# An antibody Fv against the UPF0303 protein CO731_02042

The target was the UPF0303 protein CO731_02042, or possibly one domain of it. The site combined a helical surface rich in asparagine, tryptophan and basic side chains with neighbouring loops and a mixed hydrophobic and polar patch. Structures and binding outcomes were all predicted, and nothing was measured.

Target sequence: MAAAEDLDKIAEQEDRLVFERFDEAVAFDIGAAIRARGLSENFPIIVYIRLWDRALFYCALPGSTVNNTEWARRKINVVRTFHRSSYRMVLQKSRTDRTFPVGDALPIDDYVLAGGGFPIRVKGVGVVGAIAVSGLPERQDHEVVVAALCAHLGIPGDELALPPVSSS

Starting Fv: VH: QVQLVQSGAEVKKPGSSVKVSCKASGYTFTFFFMNWVRQAPGQGLEWMGEIDPESGDTYYNEKFKAKATITADKSTSTAYMELSSLRSEDTAVYYCARSDGDAHFVMEYWGQGTTVTVSS VL: DIQMTQSPSSLSASVGDRVTITCRASQDIIHHLNWYQQKPGKAPKLLIYYTDYLESGVPSRFSGSGSGTDFTFTISSLQPEDIATYFCQQGYRKPWTFGGGTKVEIK

In silico complex, binder last:
């Protein structure tokens, strides 16, 4: 039940969080905002923003490890392959071992079923890159990204936030 | 299905050592940190340390740094904790617990526990 | 090390009662607070993480709230199977530390 509600909201997020343009300045502004929030709230995260051909932003906050960098990379690969947020893929695949089914033929070392990766979609162009956060519980990693995209695009964050887990 | 199966109970004499194992199954072992937590009889929980099985990197609670050695074997998907120079106050149940792969501070799955009894 | 002070240390309540357990951190931990249930003779089980996120498969009668230094765990309607000891745990700074536990019994 909660997963179905999250899936509906994520579909809305992916449809509405679309850029007119995306460049190095936009990536820096979004990345810097996530970093500032992470320092304020002591998130032990990494933030990774890239186009398919190159990285645009990377930062590591205290408490993160190389494990988080690898997970961010794997989340970005999920976005590249499916053009969907990585949390959407988690909910659709419903697997607890964090791996894709063998039938998908995806290299285990390069992919992970974990929330926190989100498509960078440009109007009239498509998905040109991804943003990933790693270091919090996966639903929270996803929400950190969505909140930053909402703030950048001028969309009220409560319109696109996932439903509260502990309240009905 | 994620499972953590620990080695059986141990009765040890003071001054000896013990190595507790935690066999993981149902997930990619190297993706997740493994934690060790102790619970002395009638007492609360104490986090002892963690290991990243991919790199072998460890982090110890300073209280246990001289007592415990945490290792992992990727080929058998098994984490280990060795306790040295055992004393009666080391009598406790020792749990392994797998962290979330993103949020390492969240211990999602726990082994059944291994009772270590130190007595003369 | 961040000290976690849990209260009460024990309580008795009737089936159907609302049960509230509190946890106080010795410093601001923002939302980095988890709750575990340990039934007699069993391993701890994660119930709630990051203050108020319910772990998969955990009944909705369990909830968490709070921020900063003061946190609350609630069982909205106590059931017989909820007899256990409950622990809070901070995830703000290593070493991870637990509260002393709250033993919940049925009257």
């Amino acid at each position: 039940m909660a997963a179905a509600e999250d899936l509906d909201k994520i579909a809305e997020q992916e449809d509405r969080l679309v850029f007119e343009r995306f460049d190095e300045a936009v990536a820096f502004d979004i990345g810097a905002a996530i970093r500032a929030r992470g320092l304020s709230e002591n998130f032990p995260i990494i933030v990774y923003i890239r186009l398919w051909d190159r990285a645009l932003f990377y930062c590591a906050l205290p408490g993160s490890t190389v494990n988080n960098t690898e997970w961010a990379r794997r989340k970005i690969n999920v976005v590249r392959t499916f053009h969907r947020s990585s949390y959407r893929m988690v909910l659709q695949k419903s697997r607890t071992d964090r791996t894709f089914p063998v039938g998908d033929a995806l290299p285990i070392d390069d992919y992970v079923l974990a929330g926190g990766g989100f498509p960078i979609r440009v109007k009239g162009v498509g998905v040109v890159g991804a943003i990933a956060v790693s270091g919090l519980p996966e639903r929270q990693d996803h929400e950190v990204v969505v909140a930053a995209l909402c703030a950048h695009l001028g969309i009220p964050g409560d319109e696109l936030a996932l439903p509260p887990v502990s309240s009905s | 299905q994620v499972q953590l199966v620990q080695s059986g109970a141990e009765v040890k004499k003071p001054g000896s050592s013990v190595k507790v194992s935690c066999k993981a199954s149902g997930y990619t072992f190297t993706f997740f940190f493994m934690n060790w937590v102790r619970q002395a009889p009638g007492q609360g929980l104490e986090w002892m340390g963690e290991i990243d099985p991919e790199s072998g990197d460890t982090y110890y609670n300073e209280k246990f740094k001289a007592k415990a050695t945490i290792t992992a074997d990727k080929s058998t998907s098994t984490a280990y904790m060795e306790l040295s120079s055992l004393r009666s106050e080391d009598t406790a149940v020792y749990y392994c617990a797998r962290s979330d792969g993103d949020a390492h501070f969240v211990m999602e799955y726990w082994g059944q526990g291994t009772t270590v009894t130190v007595s003369s | 090390d961040i000290q976690m002070t849990q209260s009460p240390s024990s309580l008795s309540a009737s089936v159907g009662d609302r049960v509230t357990i509190t946890c106080r951190a010795s410093q601001d931990i923002i939302h980095h607070l988890n709750w575990y249930q340990q039934k007699p003779g069993k391993a701890p089980k994660l119930l709630i993480y990051y203050t108020d996120y319910l772990e998969s498969g955990v009944p909705s009668r369990f909830s968490g709230s709070g921020s900063g230094t003061d946190f609350t765990f609630t069982i909205s309607s106590l059931q017989p199977e909820d007899i256990a000891t409950y622990f809070c745990q901070q995830g703000y700074r290593k070493p991870w530390t637990f509260g002393g536990g709250t033993k919940v019994e049925i009257k």

Numbering is sequential along each chain, with no antibody numbering scheme. In the starting model, the heavy chain covered target Asn67, Trp71, Arg74 and Lys75, while the light chain reached target Glu41, Asn42 and the stretch from Pro137 to Gln140. Each variant was made from, and compared with, the best design so far, here called the working design.

## 1. Heavy-chain F31V and D102G

Where heavy-chain F31V and D102G were made, predicted affinity fell sharply. Phe31, in CDR-H1, had rested against target Trp71 and Arg74. Asp102, in CDR-H3, had formed a salt bridge with target Lys75 and a hydrogen bond with Ser134, despite lying near the like-charged Asp141.

The variant could not be placed reliably on the target. Valine offers less surface than an aromatic ring and glycine has no charge, so either loss could have been responsible.

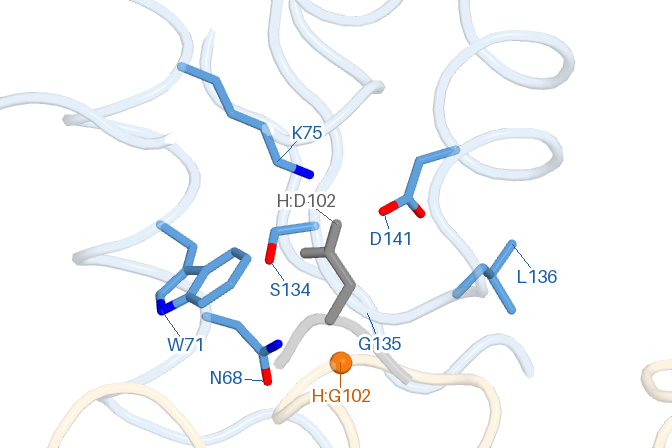
Heavy-chain D102G, laid onto the earlier pose near target Trp71, Lys75 and Ser134, with the old residue gray, the new one orange and target residues blue. In every panel, a dashed line is a polar contact in that particular model; a bond that most other predictions lack is treated as absent in the text.

## 2. Heavy-chain G101S and light-chain Y92E

The affinity of the variant with heavy-chain G101S and light-chain Y92E was estimated to be far below that of the working design. Gly101, in CDR-H3, had grazed target Asn67, Asn68 and Trp71, and Tyr92, in CDR-L3, had leaned on target Asn42.

Again the binding position was uncertain. Serine may have constrained the loop, or glutamate may have been unwelcome near target Glu41, but the two effects were not separated.

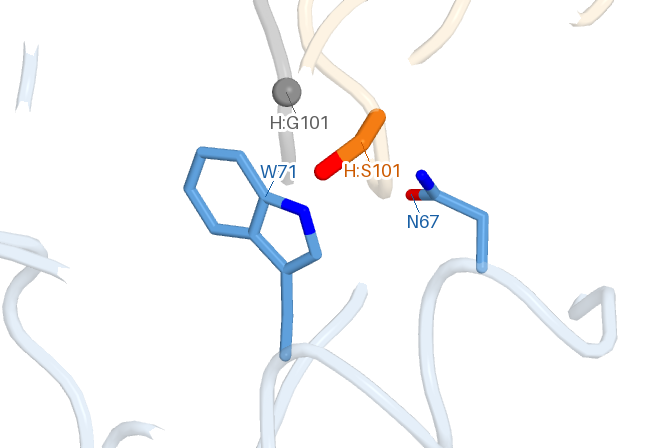
Heavy-chain G101S, laid onto the earlier pose beside target Asn67 and Trp71.

## 3. Heavy-chain H104L

The binder with heavy-chain H104L was a much weaker predicted hit than the working design. This CDR-H3 histidine had lain against target Asn67 and hydrogen-bonded to it. With leucine, no dependable pose emerged, suggesting that this asparagine-rich surface preferred a polar partner here.

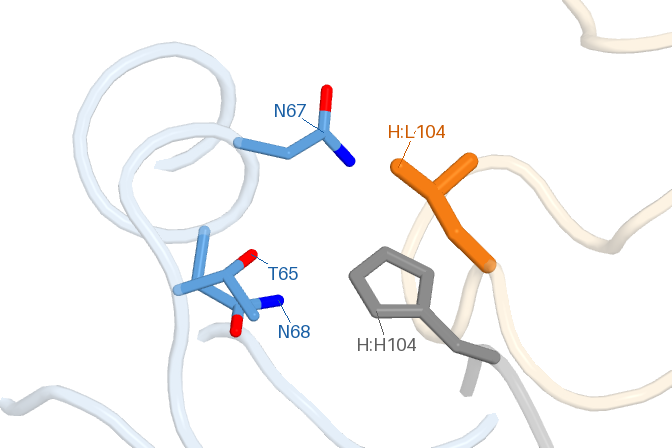
Heavy-chain H104L with target Thr65, Asn67 and Asn68.

## 4. Heavy-chain T28Y

For heavy-chain T28Y, binding was expected to hold. The CDR-H1 threonine had only brushed target Thr99 and Ile108, whereas tyrosine settled against both. There was evidently room for a ring, but the added contact brought no clear benefit, and the mutation was not kept.

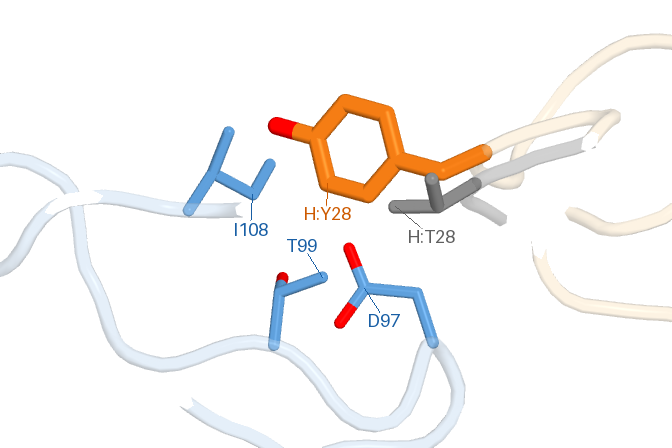
Heavy-chain T28Y with target Asp97, Thr99 and Ile108.

## 5. Light-chain D52N

Engineered into the working design, light-chain D52N tightened predicted binding. The CDR-L2 aspartate had had no consistent target contact, and asparagine only just reached target Val165. So light a touch hardly explains the gain, though removing an unpaired negative charge may have helped. The mutation was carried forward.

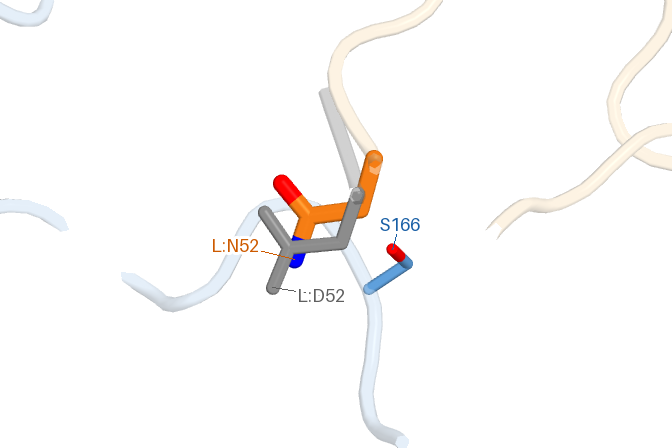
Light-chain D52N beside target Ser166.

## 6. Heavy-chain S55D

With heavy-chain S55D, the modelled association seemed unchanged. The CDR-H2 serine had made no lasting contact, and aspartate merely skimmed target Val66, whose hydrophobic side chain offers a carboxylate no partner. Serine stayed.

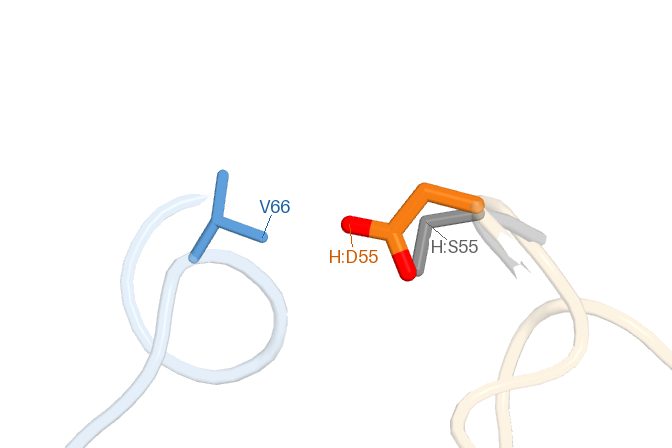
Heavy-chain S55D beside target Val66.

## 7. Heavy-chain F33W

Where heavy-chain F33W was made, computed affinity dropped steeply. Both rings lay against target Thr65 and Asn67, but with tryptophan the backbone of nearby heavy-chain Phe31 lost its hydrogen bond to target Asn67. The larger ring may have nudged CDR-H1 out of position, and extra light-chain contacts with target Asn42 and Gln140 did not compensate.

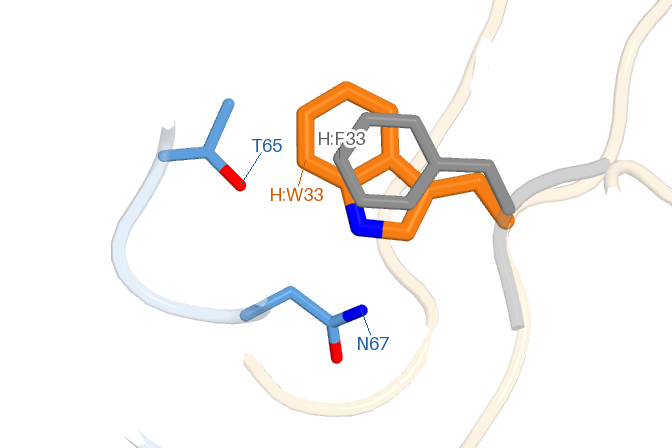
Heavy-chain F33W with target Thr65 and Asn67.

## 8. Light-chain Y50N and Y53Q

The affinity of the light-chain Y50N and Y53Q variant was estimated to be much lower than that of the working design. In CDR-L2, Tyr50 had covered target Leu136, Pro137 and Gln140, while Tyr53 had contacted target Arg139 and Val165 and hydrogen-bonded to Gln140.

The Fv now bound in a different pose, with light-chain Asn50 hydrogen-bonded to target Asn67 and light-chain Gln53 grazing target Val66. The rings had probably helped hold the original orientation, although their separate shares are unknown.

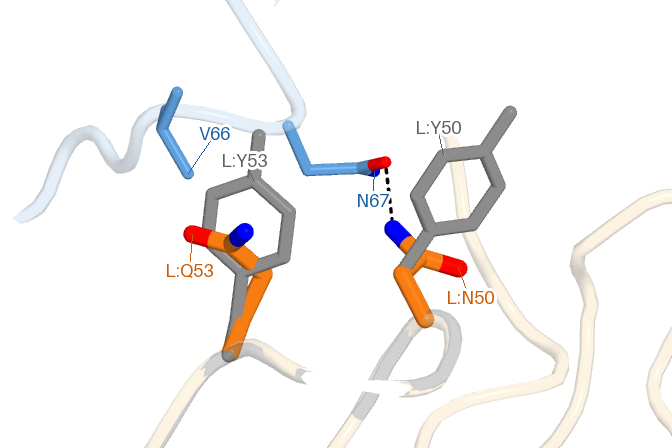
Light-chain Y50N and Y53Q near target Val66 and Asn67, with the old binder laid onto the new pose.

## 9. Heavy-chain F31Y and light-chain Y53W

The binder with heavy-chain F31Y and light-chain Y53W was predicted to be a far weaker hit. Tyr31 kept phenylalanine's backbone hydrogen bonds and its contacts with target Trp71 and Arg74, but exchanged contact with target Asp109 for a hydrogen bond to the Ile108 backbone. Light-chain Trp53 still met target Arg139, Gln140 and Val165, without the hydrogen bond to Gln140.

These modest changes do not readily explain so large a fall, and neither mutation can be singled out.

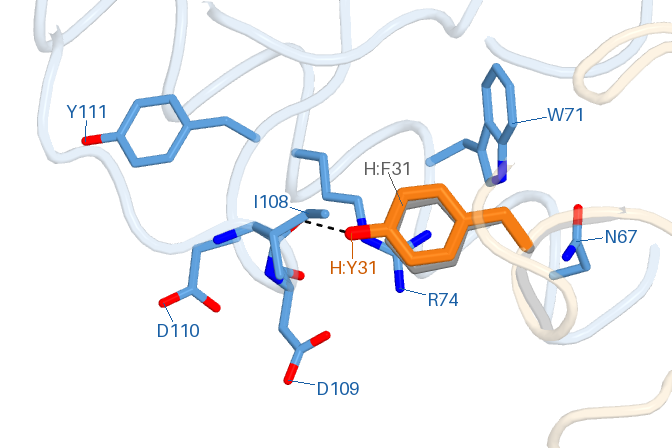
Heavy-chain F31Y with target Trp71, Arg74, Ile108 and Asp109.

## 10. Heavy-chain T28I and light-chain H32Q

For heavy-chain T28I with light-chain H32Q, binding was expected to rise. Ile28 sat more fully against target Thr99 and Ile108 than threonine had. Gln32, in CDR-L1, kept histidine's glancing contacts with target Glu41, Asn42 and Pro44 but no longer reached Leu136, and light-chain Ile30 eased away from target Glu41.

Isoleucine is a natural partner for target Ile108, yet tyrosine had made similar contacts without benefit, so the source of the gain is unclear. Both mutations were kept.

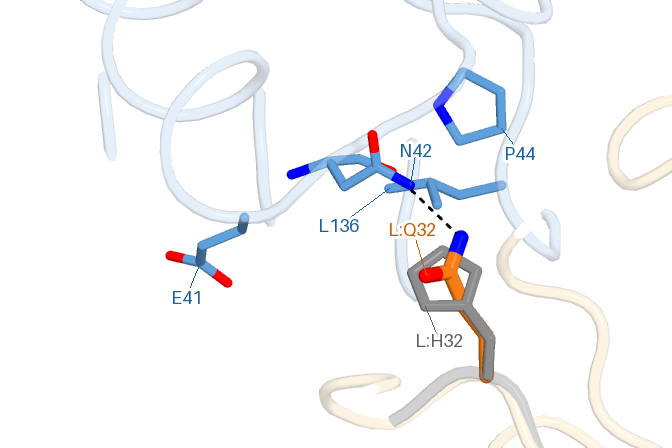
Light-chain H32Q with target Glu41, Asn42, Pro44 and Leu136.

## 11. Heavy-chain F33N and light-chain I30N

Introduced together, heavy-chain F33N and light-chain I30N strengthened predicted binding. Where phenylalanine had simply rested on target Thr65 and Asn67, Asn33 hydrogen-bonded to both. Light-chain Asn30 likewise replaced a faint contact with a hydrogen bond to target Glu41.

The surroundings adjusted too. Heavy-chain Asp52 gained a hydrogen bond to target Thr65, and the heavy-chain Thr30 backbone gained one to target Asn67. Heavy-chain His104 let go of Asn67, and heavy-chain Asp102 lost a bond to the target Gly135 backbone. Matching polar surfaces with amides plausibly helped, though neither mutation was tested alone. Both joined the working design.

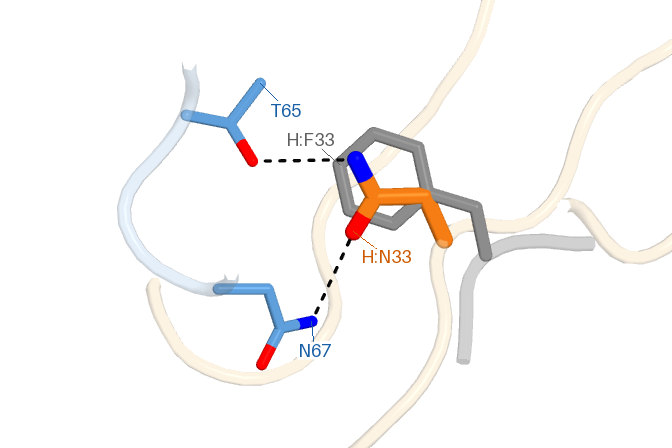
Heavy-chain F33N with target Thr65 and Asn67.

## 12. Heavy-chain F31L

With heavy-chain F31L, the modelled association seemed to deteriorate badly. Leucine still met target Trp71 and Arg74, but contact with Asp109 and the backbone hydrogen bond to Asn67 were gone. Heavy-chain Asn33 and Asp52 also lost interactions with target Thr65 and Val66.

This single mutation suggests that hydrophobicity alone was not enough, and that phenylalanine's shape helped seat the neighbouring polar network.

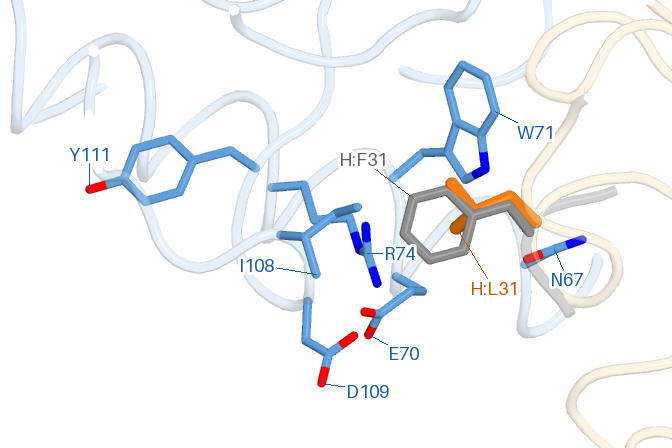
Heavy-chain F31L with target Asn67, Trp71, Arg74 and Asp109.

## 13. Heavy-chain E54S and G101I

Where heavy-chain E54S and G101I were made, predicted affinity fell a long way. Glu54, in CDR-H2, had contacted target Val66 and formed a salt bridge with Arg74, despite the nearby Glu70. Serine kept none of this.

Ile101 reached much further than glycine, meeting target Trp71, Arg98, Val112 and Ala114, while heavy-chain Phe31 lost target Arg74 and Asp109. The missing salt bridge, displacement by isoleucine, or both could account for the result.

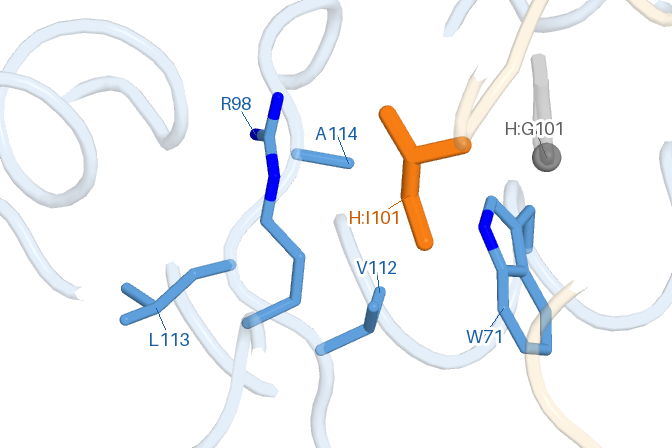
Heavy-chain G101I with target Trp71, Arg98, Val112 and Ala114.

## 14. Heavy-chain D52P

The heavy-chain D52P variant's affinity was estimated to be close to that of the working design. This CDR-H2 aspartate had hydrogen-bonded along target Thr65, Val66 and Asn67, whereas proline only rested against Val66. The contacts do not explain why this cost so little, though proline may have stiffened the loop favorably. Aspartate was retained.

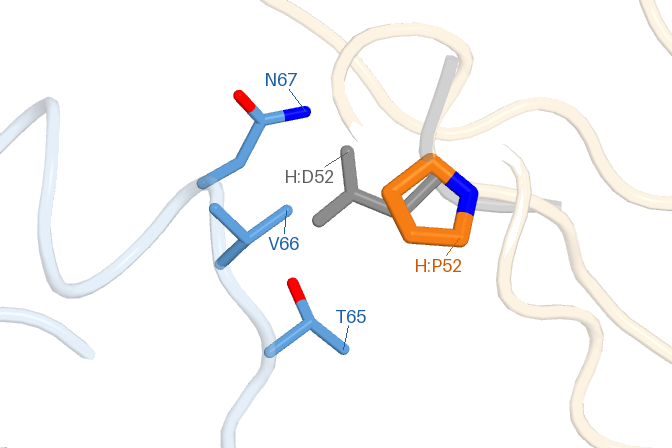
Heavy-chain D52P with target Thr65, Val66 and Asn67.

## The best design

The best design was variant 11, carrying heavy-chain T28I and F33N and light-chain I30N, H32Q and D52N. It was predicted to bind far better than the starting Fv, with a confidently modelled interface.

Final Fv: VH: QVQLVQSGAEVKKPGSSVKVSCKASGYIFTFFNMNWVRQAPGQGLEWMGEIDPESGDTYYNEKFKAKATITADKSTSTAYMELSSLRSEDTAVYYCARSDGDAHFVMEYWGQGTTVTVSS VL: DIQMTQSPSSLSASVGDRVTITCRASQDINHQLNWYQQKPGKAPKLLIYYTNYLESGVPSRFSGSGSGTDFTFTISSLQPEDIATYFCQQGYRKPWTFGGGTKVEIK

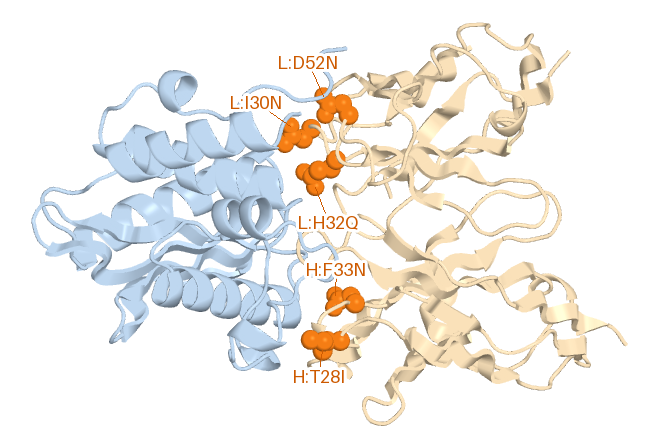
The final complex, with the target pale blue, the binder pale orange and side chains that differ from the start as orange spheres.

## What this target wants from a binder

The predictions favored phenylalanine at heavy-chain 31, against target Trp71 and Arg74, with polar side chains at heavy-chain 33 and 104 facing target Thr65, Asn67 and Asn68. The best model also paired heavy-chain Glu54, Asp100 and Asp102 with target Arg74, Arg98 and Lys75 respectively, though none of these salt bridges was tested alone.

On the light chain, they favored neutral asparagine at 52. Combined mutations also supported tyrosines at 50 and 53 over target Pro137 to Gln140, and an amide at 30 facing target Glu41. Heavy-chain 28, 52 and 55 tolerated the substitutions tried.

The changes to avoid, on these predictions, were leucine at heavy-chain 31 or 104, tryptophan at heavy-chain 33, and removal of both CDR-L2 tyrosine rings. Replacing heavy-chain Gly101 also looked risky, although it was only ever changed alongside another residue.